Interviewer: A methionine sits on one of the target's strands, sharing a greasy patch with a leucine and a phenylalanine. The target is a ChsH2 rubredoxin-like zinc ribbon domain-containing protein from Nitrososphaerota, possibly just one domain of it, and the binder is a nanobody, numbered sequentially along its chain.

The target reads: MSFESELKKGRFAVGQCTKCNRVSWPPSESCNNCFGEMVQRPVKEPGTIIECSAIDGKAFAMAEFEGVIRILGSIPEKNLEPGHKVKITRCGFDQTPKFTFALI

The starting nanobody reads: QVQLQESGGGLVQAGGSLRLSCAASGRIDRIIAMGWYRQAPGKERELVATIFSGGVANYADSVRGRFTIARDNAKNTVYLQMNSLNPEDTAVYYCNAIVPNLERPDFDYYWGQGTQVTVSS

This is the structural model for those sequences.
């Protein structure tokens, strides 16, 4: 199942190795660490903002999920700081992955 | 409104290294991230690395530990240092730049023309 089709359905699924538990996104066919079988599952929340900025009053952040998955998203909140916790309120795919966050 | 020019691709033997460059011009003041994607024949274009304007980087799992992305703000240029190359790294590498969309809570992606990297065994 492709990550693009899952995102179009509003699902953010990550890959996890069944042998060494390594997590990655986009999911790979086999584990890049041990070549074990990869399964897909929903990402574990919350994420943590690791960088944020605003341009022309629009805020955005790079958030890290599960210590390894970093994604870029828009966020309606304006007083962002690294370390803030977020959840994904919307995801999609239109030529590129699309993510929207909210502060928790 | 953003133009991207890649360079540094070529042919290299497995285990070797290459350094890709991407210079940005035009409306560069709104770029929030730059990065590299790659596309092998018969495959979808995939993320390789992204660097956020503040310097935080993200890497595809398959290249972590082997590739390093860096940004030279004075030259509006990003670099991809690729070490320990293997034949599966063979692809056209595309630079991209990400700019917030002013009309929607969304981003616009700008792409370069691509540079070929071929890793022979």
């Amino acid at each position: 199942m492709s990550f693009e089709s899952e995102l179009k359905k509003g699902r953010f699924a990550v890959g996890q190795c069944t042998k060494c538990n390594r997590v990655s996104w986009p999911p790979s066919e086999s584990c890049n660490n041990c070549f074990g079988e990869m399964v897909q599952r929903p990402v574990k929340e919350p994420g943590t903002i690791i960088e944020c900025s605003a341009i022309d009053g629009k805020a955005f952040a790079m958030a890290e999920f599960e210590g390894v998955i970093r994604i870029l998203g828009s966020i309606p909140e304006k007083n962002l700081e690294p370390g803030h916790k977020v959840k994904i309120t919307r995801c999609g795919f239109d030529q590129t992955p699309k993510f929207t966050f909210a502060l928790i | 409104q953003v133009q991207l020019q890649e360079s540094g691709g070529g042919l290299v033997q497995a285990g070797g290294s290459l350094r890709l460059s991407c210079a940005a011009s035009g409306r560069i003041d709104r770029i929030i991230a730059m990065g590299w994607y790659r596309q092998a024949p018969g495959k979808e274009r995939e993320l390789v690395a992204t660097i956020f304007s503040g310097g935080v980087a993200n890497y595809a799992d398959s290249v972590r530990g082997r590739f390093t992305i860096a940004r030279d703000n004075a030259k509006n240029t990003v670099y991809l240092q690729m070490n320990s190359l293997n034949p599966e790294d063979t692809a056209v590498y595309y630079c991209n730049a990400i700019v917030p969309n002013l009309e929607r809570p969304d981003f616009d992606y700008y792409w370069g023309q691509g540079t070929q990297v071929t890793v022979s065994s």

How do they meet?

Designer: The nanobody's CDR loops cover that patch, the target's Met62, Leu72 and Phe60, with polar contacts around it. All structures here, and all verdicts on whether binding rises, falls or holds, come from calculation rather than measurement.

Interviewer: In CDR3, Tyr109 rests on the target's Thr96. What does tyrosine 109 to asparagine do?

Designer: It is predicted to be neutral, so the starting design stays. Asn109 hydrogen-bonds to Thr96 and touches neighboring Gln95, while the binder's Asp106 stops packing on the target's Lys98. The aromatic ring seems dispensable.

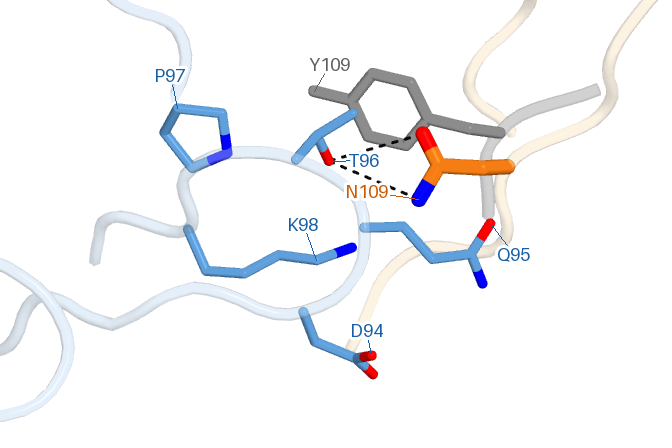
Tyrosine 109 to asparagine near the target's Gln95 and Thr96, with the old side chain gray, the new one orange and target residues blue. Throughout, dashed lines are the polar contacts of just the one model drawn; the text counts only contacts that most of the models share.

Interviewer: What about asparagine 58 to isoleucine with phenylalanine 107 to leucine? Asn58, in CDR2, hydrogen-bonds to the backbone of the target's Arg70; Phe107, in CDR3, covers its Phe60, Leu72, Gly73 and Ser74.

Designer: Computed binding goes down, and the pair is dropped. Ile58 touches Met62 and Arg70, but its side chain cannot hydrogen-bond. Leu107 packs only on Leu72, adding a backbone bond to the target's Lys98. Either mutation could be responsible.

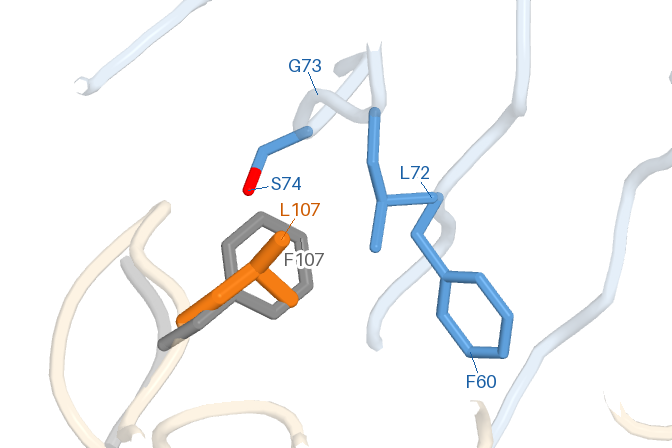
Phenylalanine 107 to leucine beside the target's Phe60 and Leu72.

Interviewer: Another variant combines proline 105 to arginine with tyrosine 109 to valine. In CDR3, Pro105's backbone bonds to the target's Ser74, and Tyr109 lies on its Thr96.

Designer: Predicted binding holds level, so neither is kept. Arg105 gives up that bond and lies against the target's like-charged Lys58, while Val109 touches Gln95 and Thr96. New packing by the binder's Leu47 on the target's Trp25 and Pro26 may compensate.

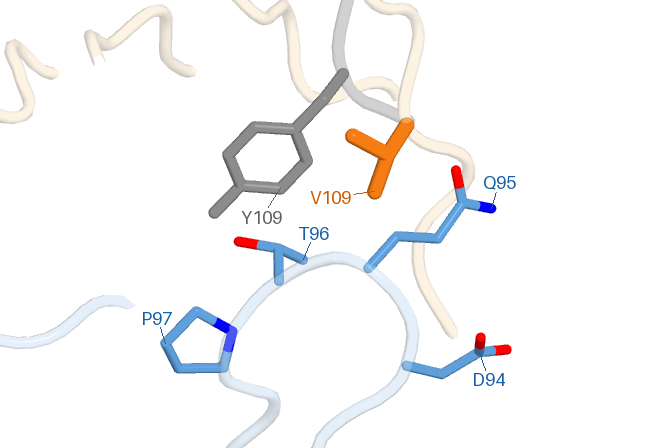
Tyrosine 109 to valine near the target's Gln95 and Thr96.

Interviewer: And glycine 54 to tyrosine with asparagine 58 to isoleucine? Both CDR2 residues make hydrogen bonds, Gly54 through its backbone to the target's Glu51, and Asn58 to its Arg70.

Designer: This is expected to hurt badly and is discarded. The calculation finds no reliable placement for the nanobody, so new contacts can't be read. Adding bulk while removing a hydrogen bond may be too much for this loop.

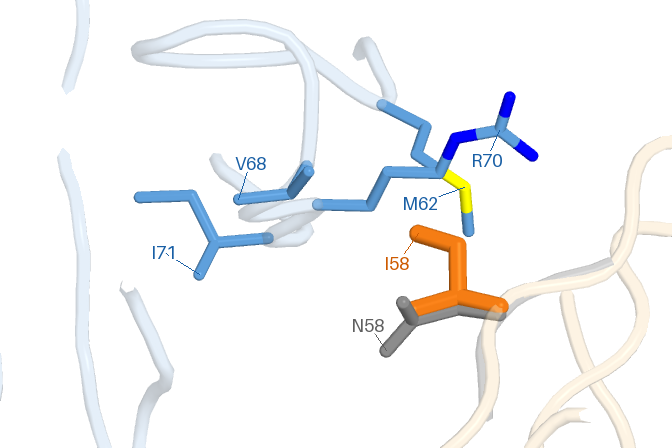
Asparagine 58 to isoleucine, overlaid on the earlier pose near the target's Met62 and Arg70.

Interviewer: Take arginine 104 to serine with proline 105 to histidine, in CDR3. Arg104 grazes the target's Lys58, and Pro105 bonds to its Ser74.

Designer: The calculation has no real preference, and nothing is carried forward. Ser104 makes no lasting contact, while His105 leaves Ser74 to pack on and hydrogen-bond with Lys58. One polar contact apparently substitutes for another.

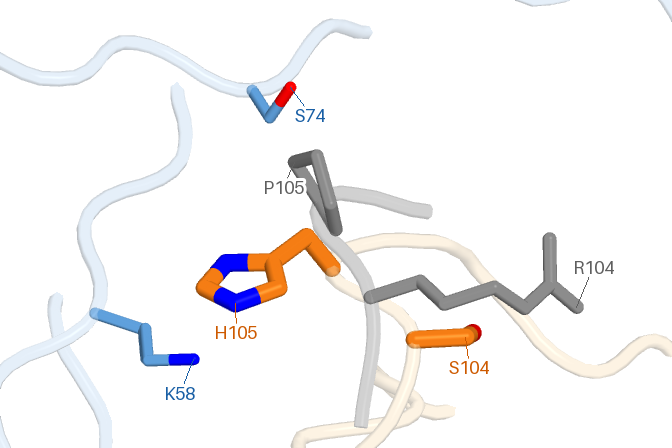
Arginine 104 to serine and proline 105 to histidine, with the target's Lys58 and Ser74.

Interviewer: In CDR2, Phe52 sits on the target's Met62 and Leu72, and Gly55 skims its Glu51. How do phenylalanine 52 to asparagine and glycine 55 to histidine fare?

Designer: They are strongly disfavored by the calculation and set aside. No trustworthy binding mode emerges. A polar amide probably suits the greasy patch poorly, and histidine may crowd the loop, but their effects can't be separated.

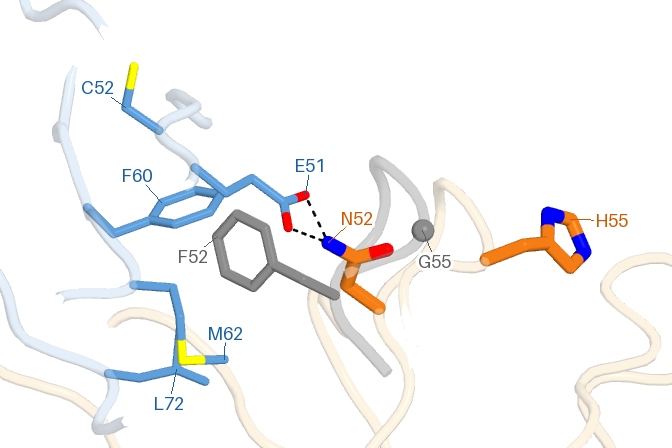
Phenylalanine 52 to asparagine and glycine 55 to histidine, with the target's Glu51, Met62 and Leu72.

Interviewer: What of glycine 54 to alanine with glycine 55 to alanine? The first bonds to the target's Glu51, and the second only brushes it.

Designer: The pair is expected to reduce affinity, so both glycines stay. Neither alanine holds a target contact, and the binder's Asp61 loses its hydrogen bond to the target's Asn32. The loop may need glycine's backbone freedom in at least one of these places.

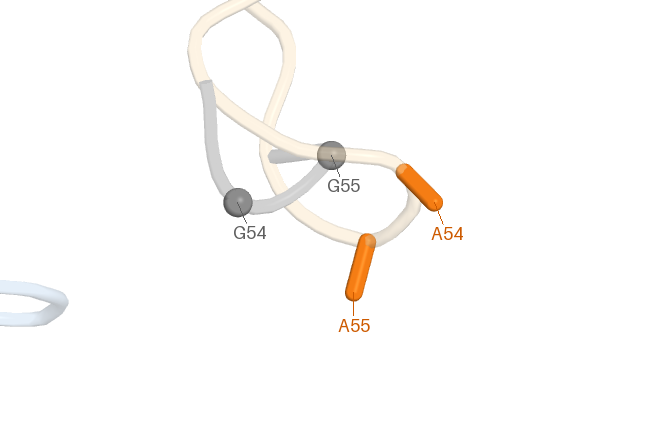
Glycine 54 to alanine and glycine 55 to alanine, with the old binder overlaid on the new pose.

Interviewer: Phenylalanine 107 to glycine removes the ring covering the target's Phe60, Leu72, Gly73 and Ser74. What happens?

Designer: Computed binding hardly moves, and the mutation isn't adopted. Gly107 only skims Phe60, and the binder's Ile32 and Ile98 come off Leu72. Its Phe52 and Tyr37 gain packing, but the contacts don't really explain this tolerance.

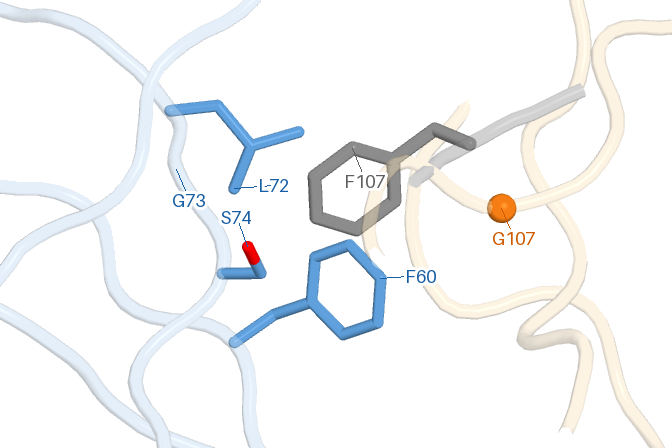
Phenylalanine 107 to glycine beside the target's Phe60, Leu72, Gly73 and Ser74.

Interviewer: And phenylalanine 52 to isoleucine, replacing the ring on the target's Met62 and Leu72?

Designer: That is predicted to be highly deleterious, so it goes no further. Ile52 keeps Met62 and touches Glu51, but loses Leu72. Being hydrophobic seems insufficient here; branching close to the backbone may fit poorly.

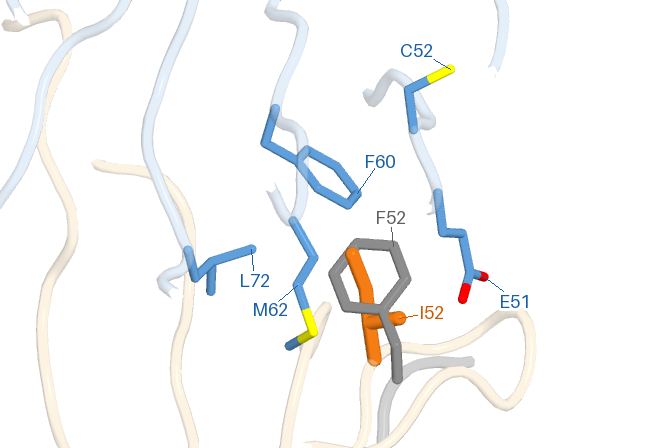
Phenylalanine 52 to isoleucine among the target's Glu51, Met62 and Leu72.

Interviewer: Now phenylalanine 52 to leucine with glycine 54 to lysine. Again, Phe52 covers the target's Met62 and Leu72, and Gly54 bonds to its Glu51.

Designer: This is expected to enhance affinity, and it becomes the best design so far. Leu52 touches Glu51 and Met62, as isoleucine does, so those contacts don't explain the difference. Lys54 keeps the backbone bond, packs along Glu51 and hydrogen-bonds to the backbone of the target's Cys52. A positive side chain plausibly suits the acidic neighbor, though neither mutation can be credited alone.

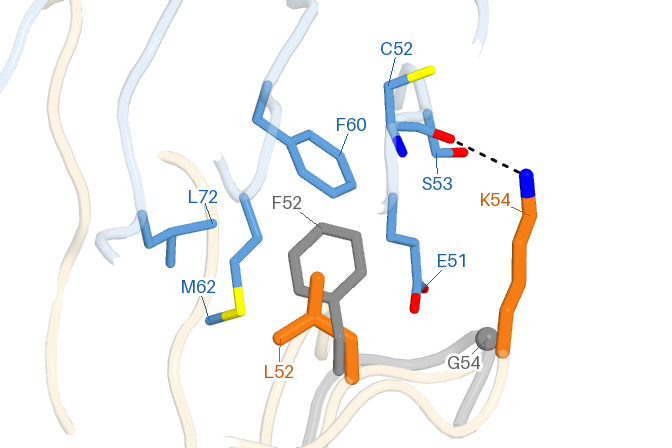
Phenylalanine 52 to leucine and glycine 54 to lysine, with the target's Glu51, Cys52 and Met62.

Interviewer: In that design Phe107 lies on the target's Phe60, Leu72 and Gly73. What about phenylalanine 107 to tryptophan?

Designer: Computed binding goes up, making this the best design so far, with Leu52 and Lys54 retained. Trp107 keeps those partners and adds packing and a backbone bond with the target's Lys98. The binder's Leu52 now reaches Leu72, and its Asp61 bonds backbone to backbone with the target's Trp25, although Lys54 lets go of Cys52. Since glycine is tolerated earlier, the larger ring probably adds a bonus rather than an essential anchor.

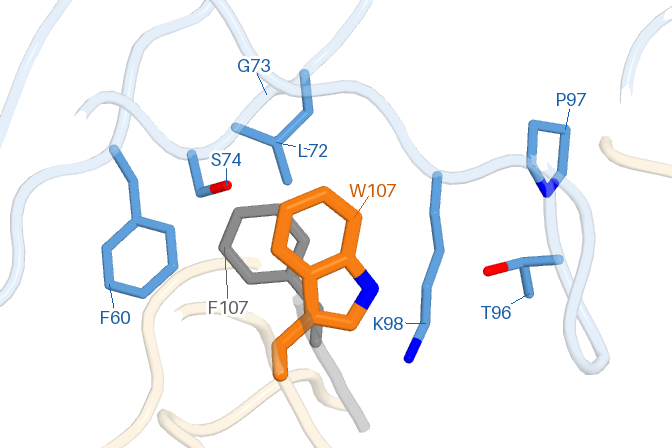
Phenylalanine 107 to tryptophan among the target's Phe60, Leu72, Gly73 and Lys98.

Interviewer: Ser53, in CDR2, has only a glancing contact with the target's Glu51. Does serine 53 to proline matter?

Designer: It is predicted to be neutral, and serine stays. Pro53 is just as peripheral, and the loop apparently accommodates its rigid ring.

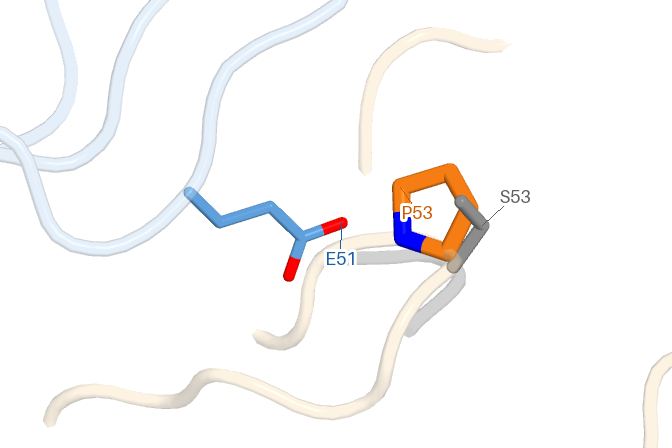
Serine 53 to proline near the target's Glu51.

Interviewer: Asn58 packs on the target's Met62 and Arg70 and bonds to the arginine's backbone. How about asparagine 58 to aspartate?

Designer: Predicted binding falls sharply, so asparagine stays. Asp58 keeps the packing but loses the hydrogen bond, and forms no salt bridge. Asparagine's amide can donate to a backbone carbonyl, whereas aspartate and isoleucine cannot, which may explain why every variant here fares poorly.

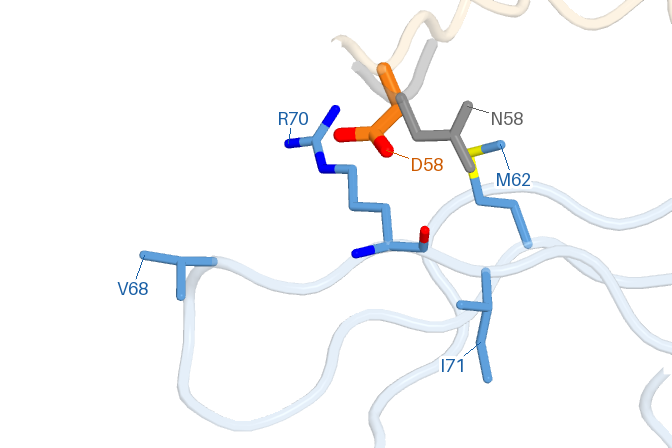
Asparagine 58 to aspartate beside the target's Met62 and Arg70.

Interviewer: And valine 56 to tryptophan? This CDR2 valine packs on the target's Ile50, Glu51 and Met62, with a backbone bond to Glu51.

Designer: It is expected to hurt considerably and isn't kept. Trp56 touches Ile50, Glu51 and Arg70, but loses Met62 and its backbone bond. The binder's Lys54 and Ala57 also lose theirs, to Glu51 and Arg70, suggesting that the bulky ring pries the loop away.

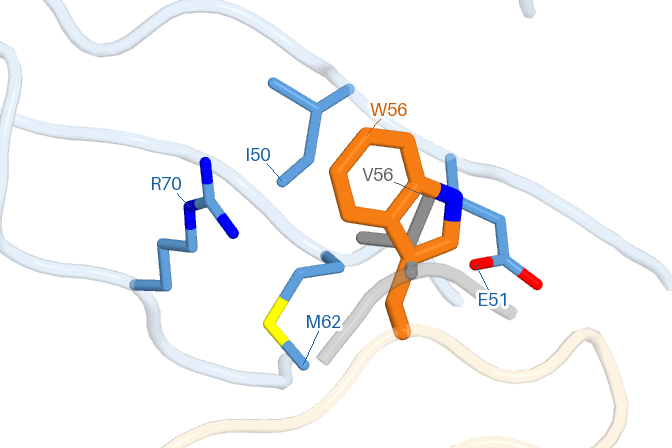
Valine 56 to tryptophan among the target's Ile50, Glu51, Met62 and Arg70.

Interviewer: What does glycine 55 to alanine do alone, given that Gly55 hardly meets the target's Glu51?

Designer: The calculation disfavors it, so glycine remains. Ala55 packs on the target's Ile50, Glu51 and Met62 and bonds to Glu51, but the binder's Lys54 and Val56 lose packing on Glu51 and Ile50, respectively. A side chain here seems to shift the loop at its neighbors' expense.

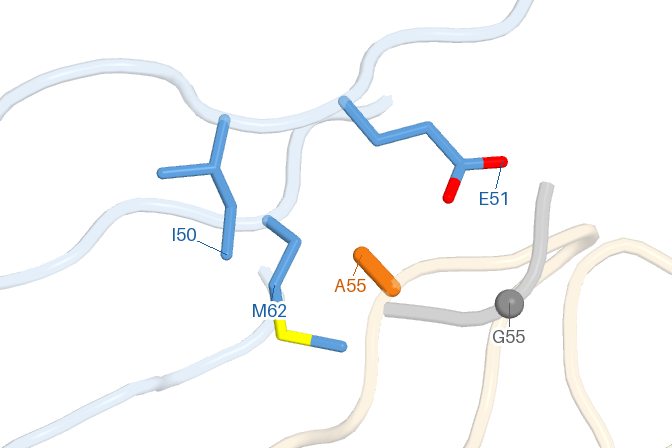
Glycine 55 to alanine near the target's Ile50, Glu51 and Met62, with the old binder overlaid on the new pose.

Interviewer: Ala57, in CDR2, bonds through its backbone to the target's Arg70. What about alanine 57 to aspartate?

Designer: It is expected to reduce affinity and is left out. Asp57 keeps the bond and adds a salt bridge to Arg70, but the binder's Leu52 and Val56 come off the target's Leu72 and Met62. The charge pair may not repay the lost hydrophobic packing.

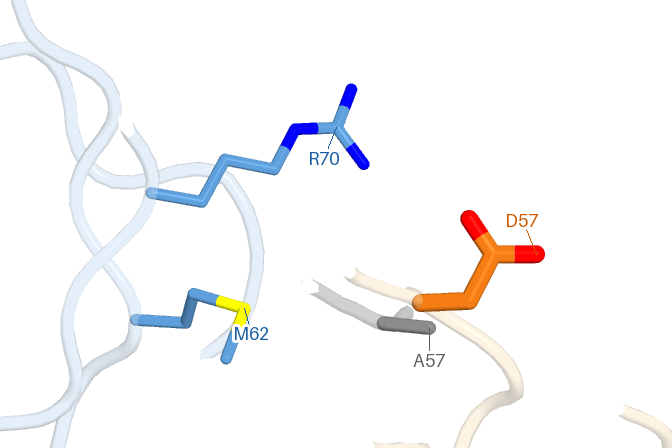
Alanine 57 to aspartate beside the target's Met62 and Arg70.

Interviewer: In CDR3, Leu102 and Glu103 both just brush the target's Lys58. What follows from leucine 102 to glutamate with glutamate 103 to aspartate?

Designer: Computed binding is essentially unchanged, and neither is retained. Glu102 gains a backbone bond to Lys58 as the binder's Arg104 loses one, and Asp103 stays marginal. No salt bridge appears, so the added charge seems to go unused.

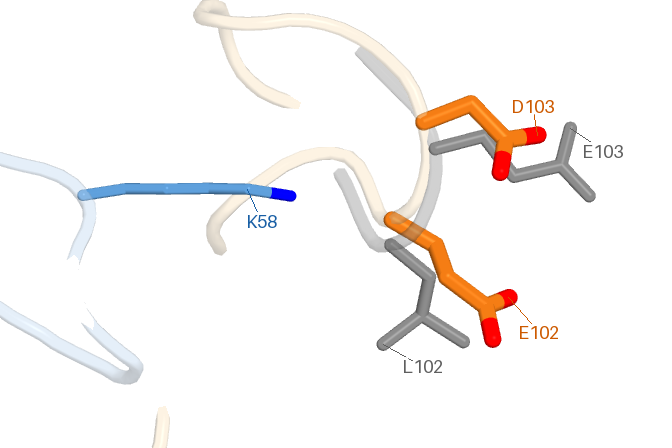
Leucine 102 to glutamate and glutamate 103 to aspartate near the target's Lys58.

Interviewer: And isoleucine 98 to valine, in CDR3, where Ile98 makes only faint contact with the target's Leu72?

Designer: It is predicted to be severely deleterious, so isoleucine stays. Val98's contact is equally faint and doesn't explain the drop. Elsewhere, the binder's Val56 leaves the target's Met62 and its Asp61 loses the bond to Trp25, so Ile98 may help shape the binding surface from within.

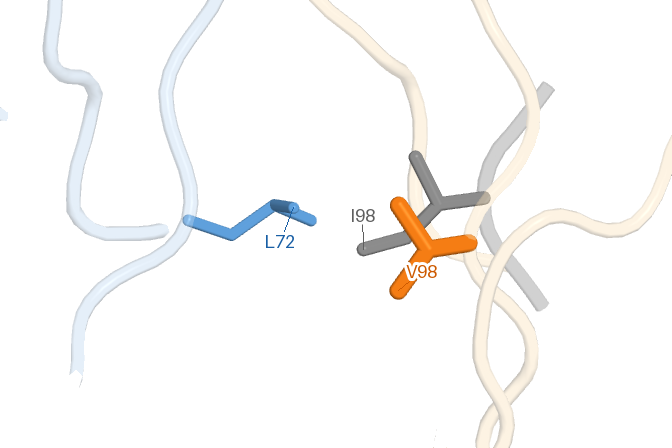
Isoleucine 98 to valine near the target's Leu72.

Interviewer: Which design comes out best overall?

Designer: The one carrying phenylalanine 52 to leucine, glycine 54 to lysine and phenylalanine 107 to tryptophan. It is predicted to bind far better than the start, with a confidently modelled interface.

Its sequence is: QVQLQESGGGLVQAGGSLRLSCAASGRIDRIIAMGWYRQAPGKERELVATILSKGVANYADSVRGRFTIARDNAKNTVYLQMNSLNPEDTAVYYCNAIVPNLERPDWDYYWGQGTQVTVSS

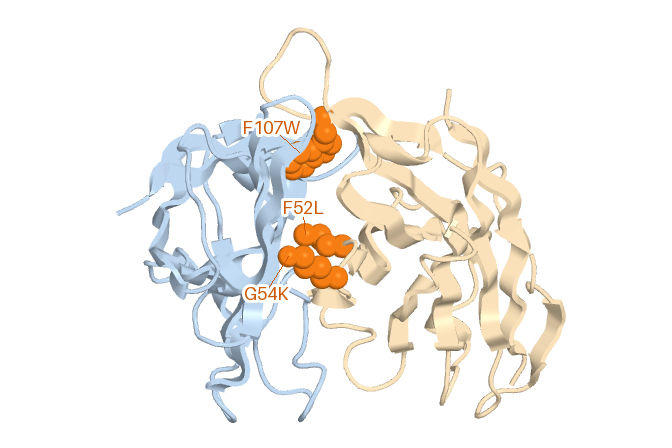
The final complex, with the target pale blue, the binder pale orange and side chains that differ from the start as orange spheres.

Interviewer: So what does this target want from a binder?

Designer: The predictions favor a closely fitted CDR2 against the target's Ile50, Glu51, Met62 and Arg70. On the binder, that means leucine at 52 paired with lysine at 54, flexible glycine at 55, compact valine at 56, alanine at 57 and a hydrogen-bond donor, asparagine, at 58. In CDR3 they favor isoleucine at 98 and a broad tryptophan at 107, spanning the target's Phe60, Leu72 and Lys98. Salt bridges from the binder's Arg30, Asp61 and Asp106 to the target's Asp56, Arg22 and Lys98 accompany these, though none is directly tested.

Binder positions 53, 102 to 105 and 109 look tolerant. The calculations argue against isoleucine at 52, bulk at 56, aspartate at 57 or 58, shortening 98, and any new contact that comes at the cost of CDR2's existing hydrogen bonds and packing.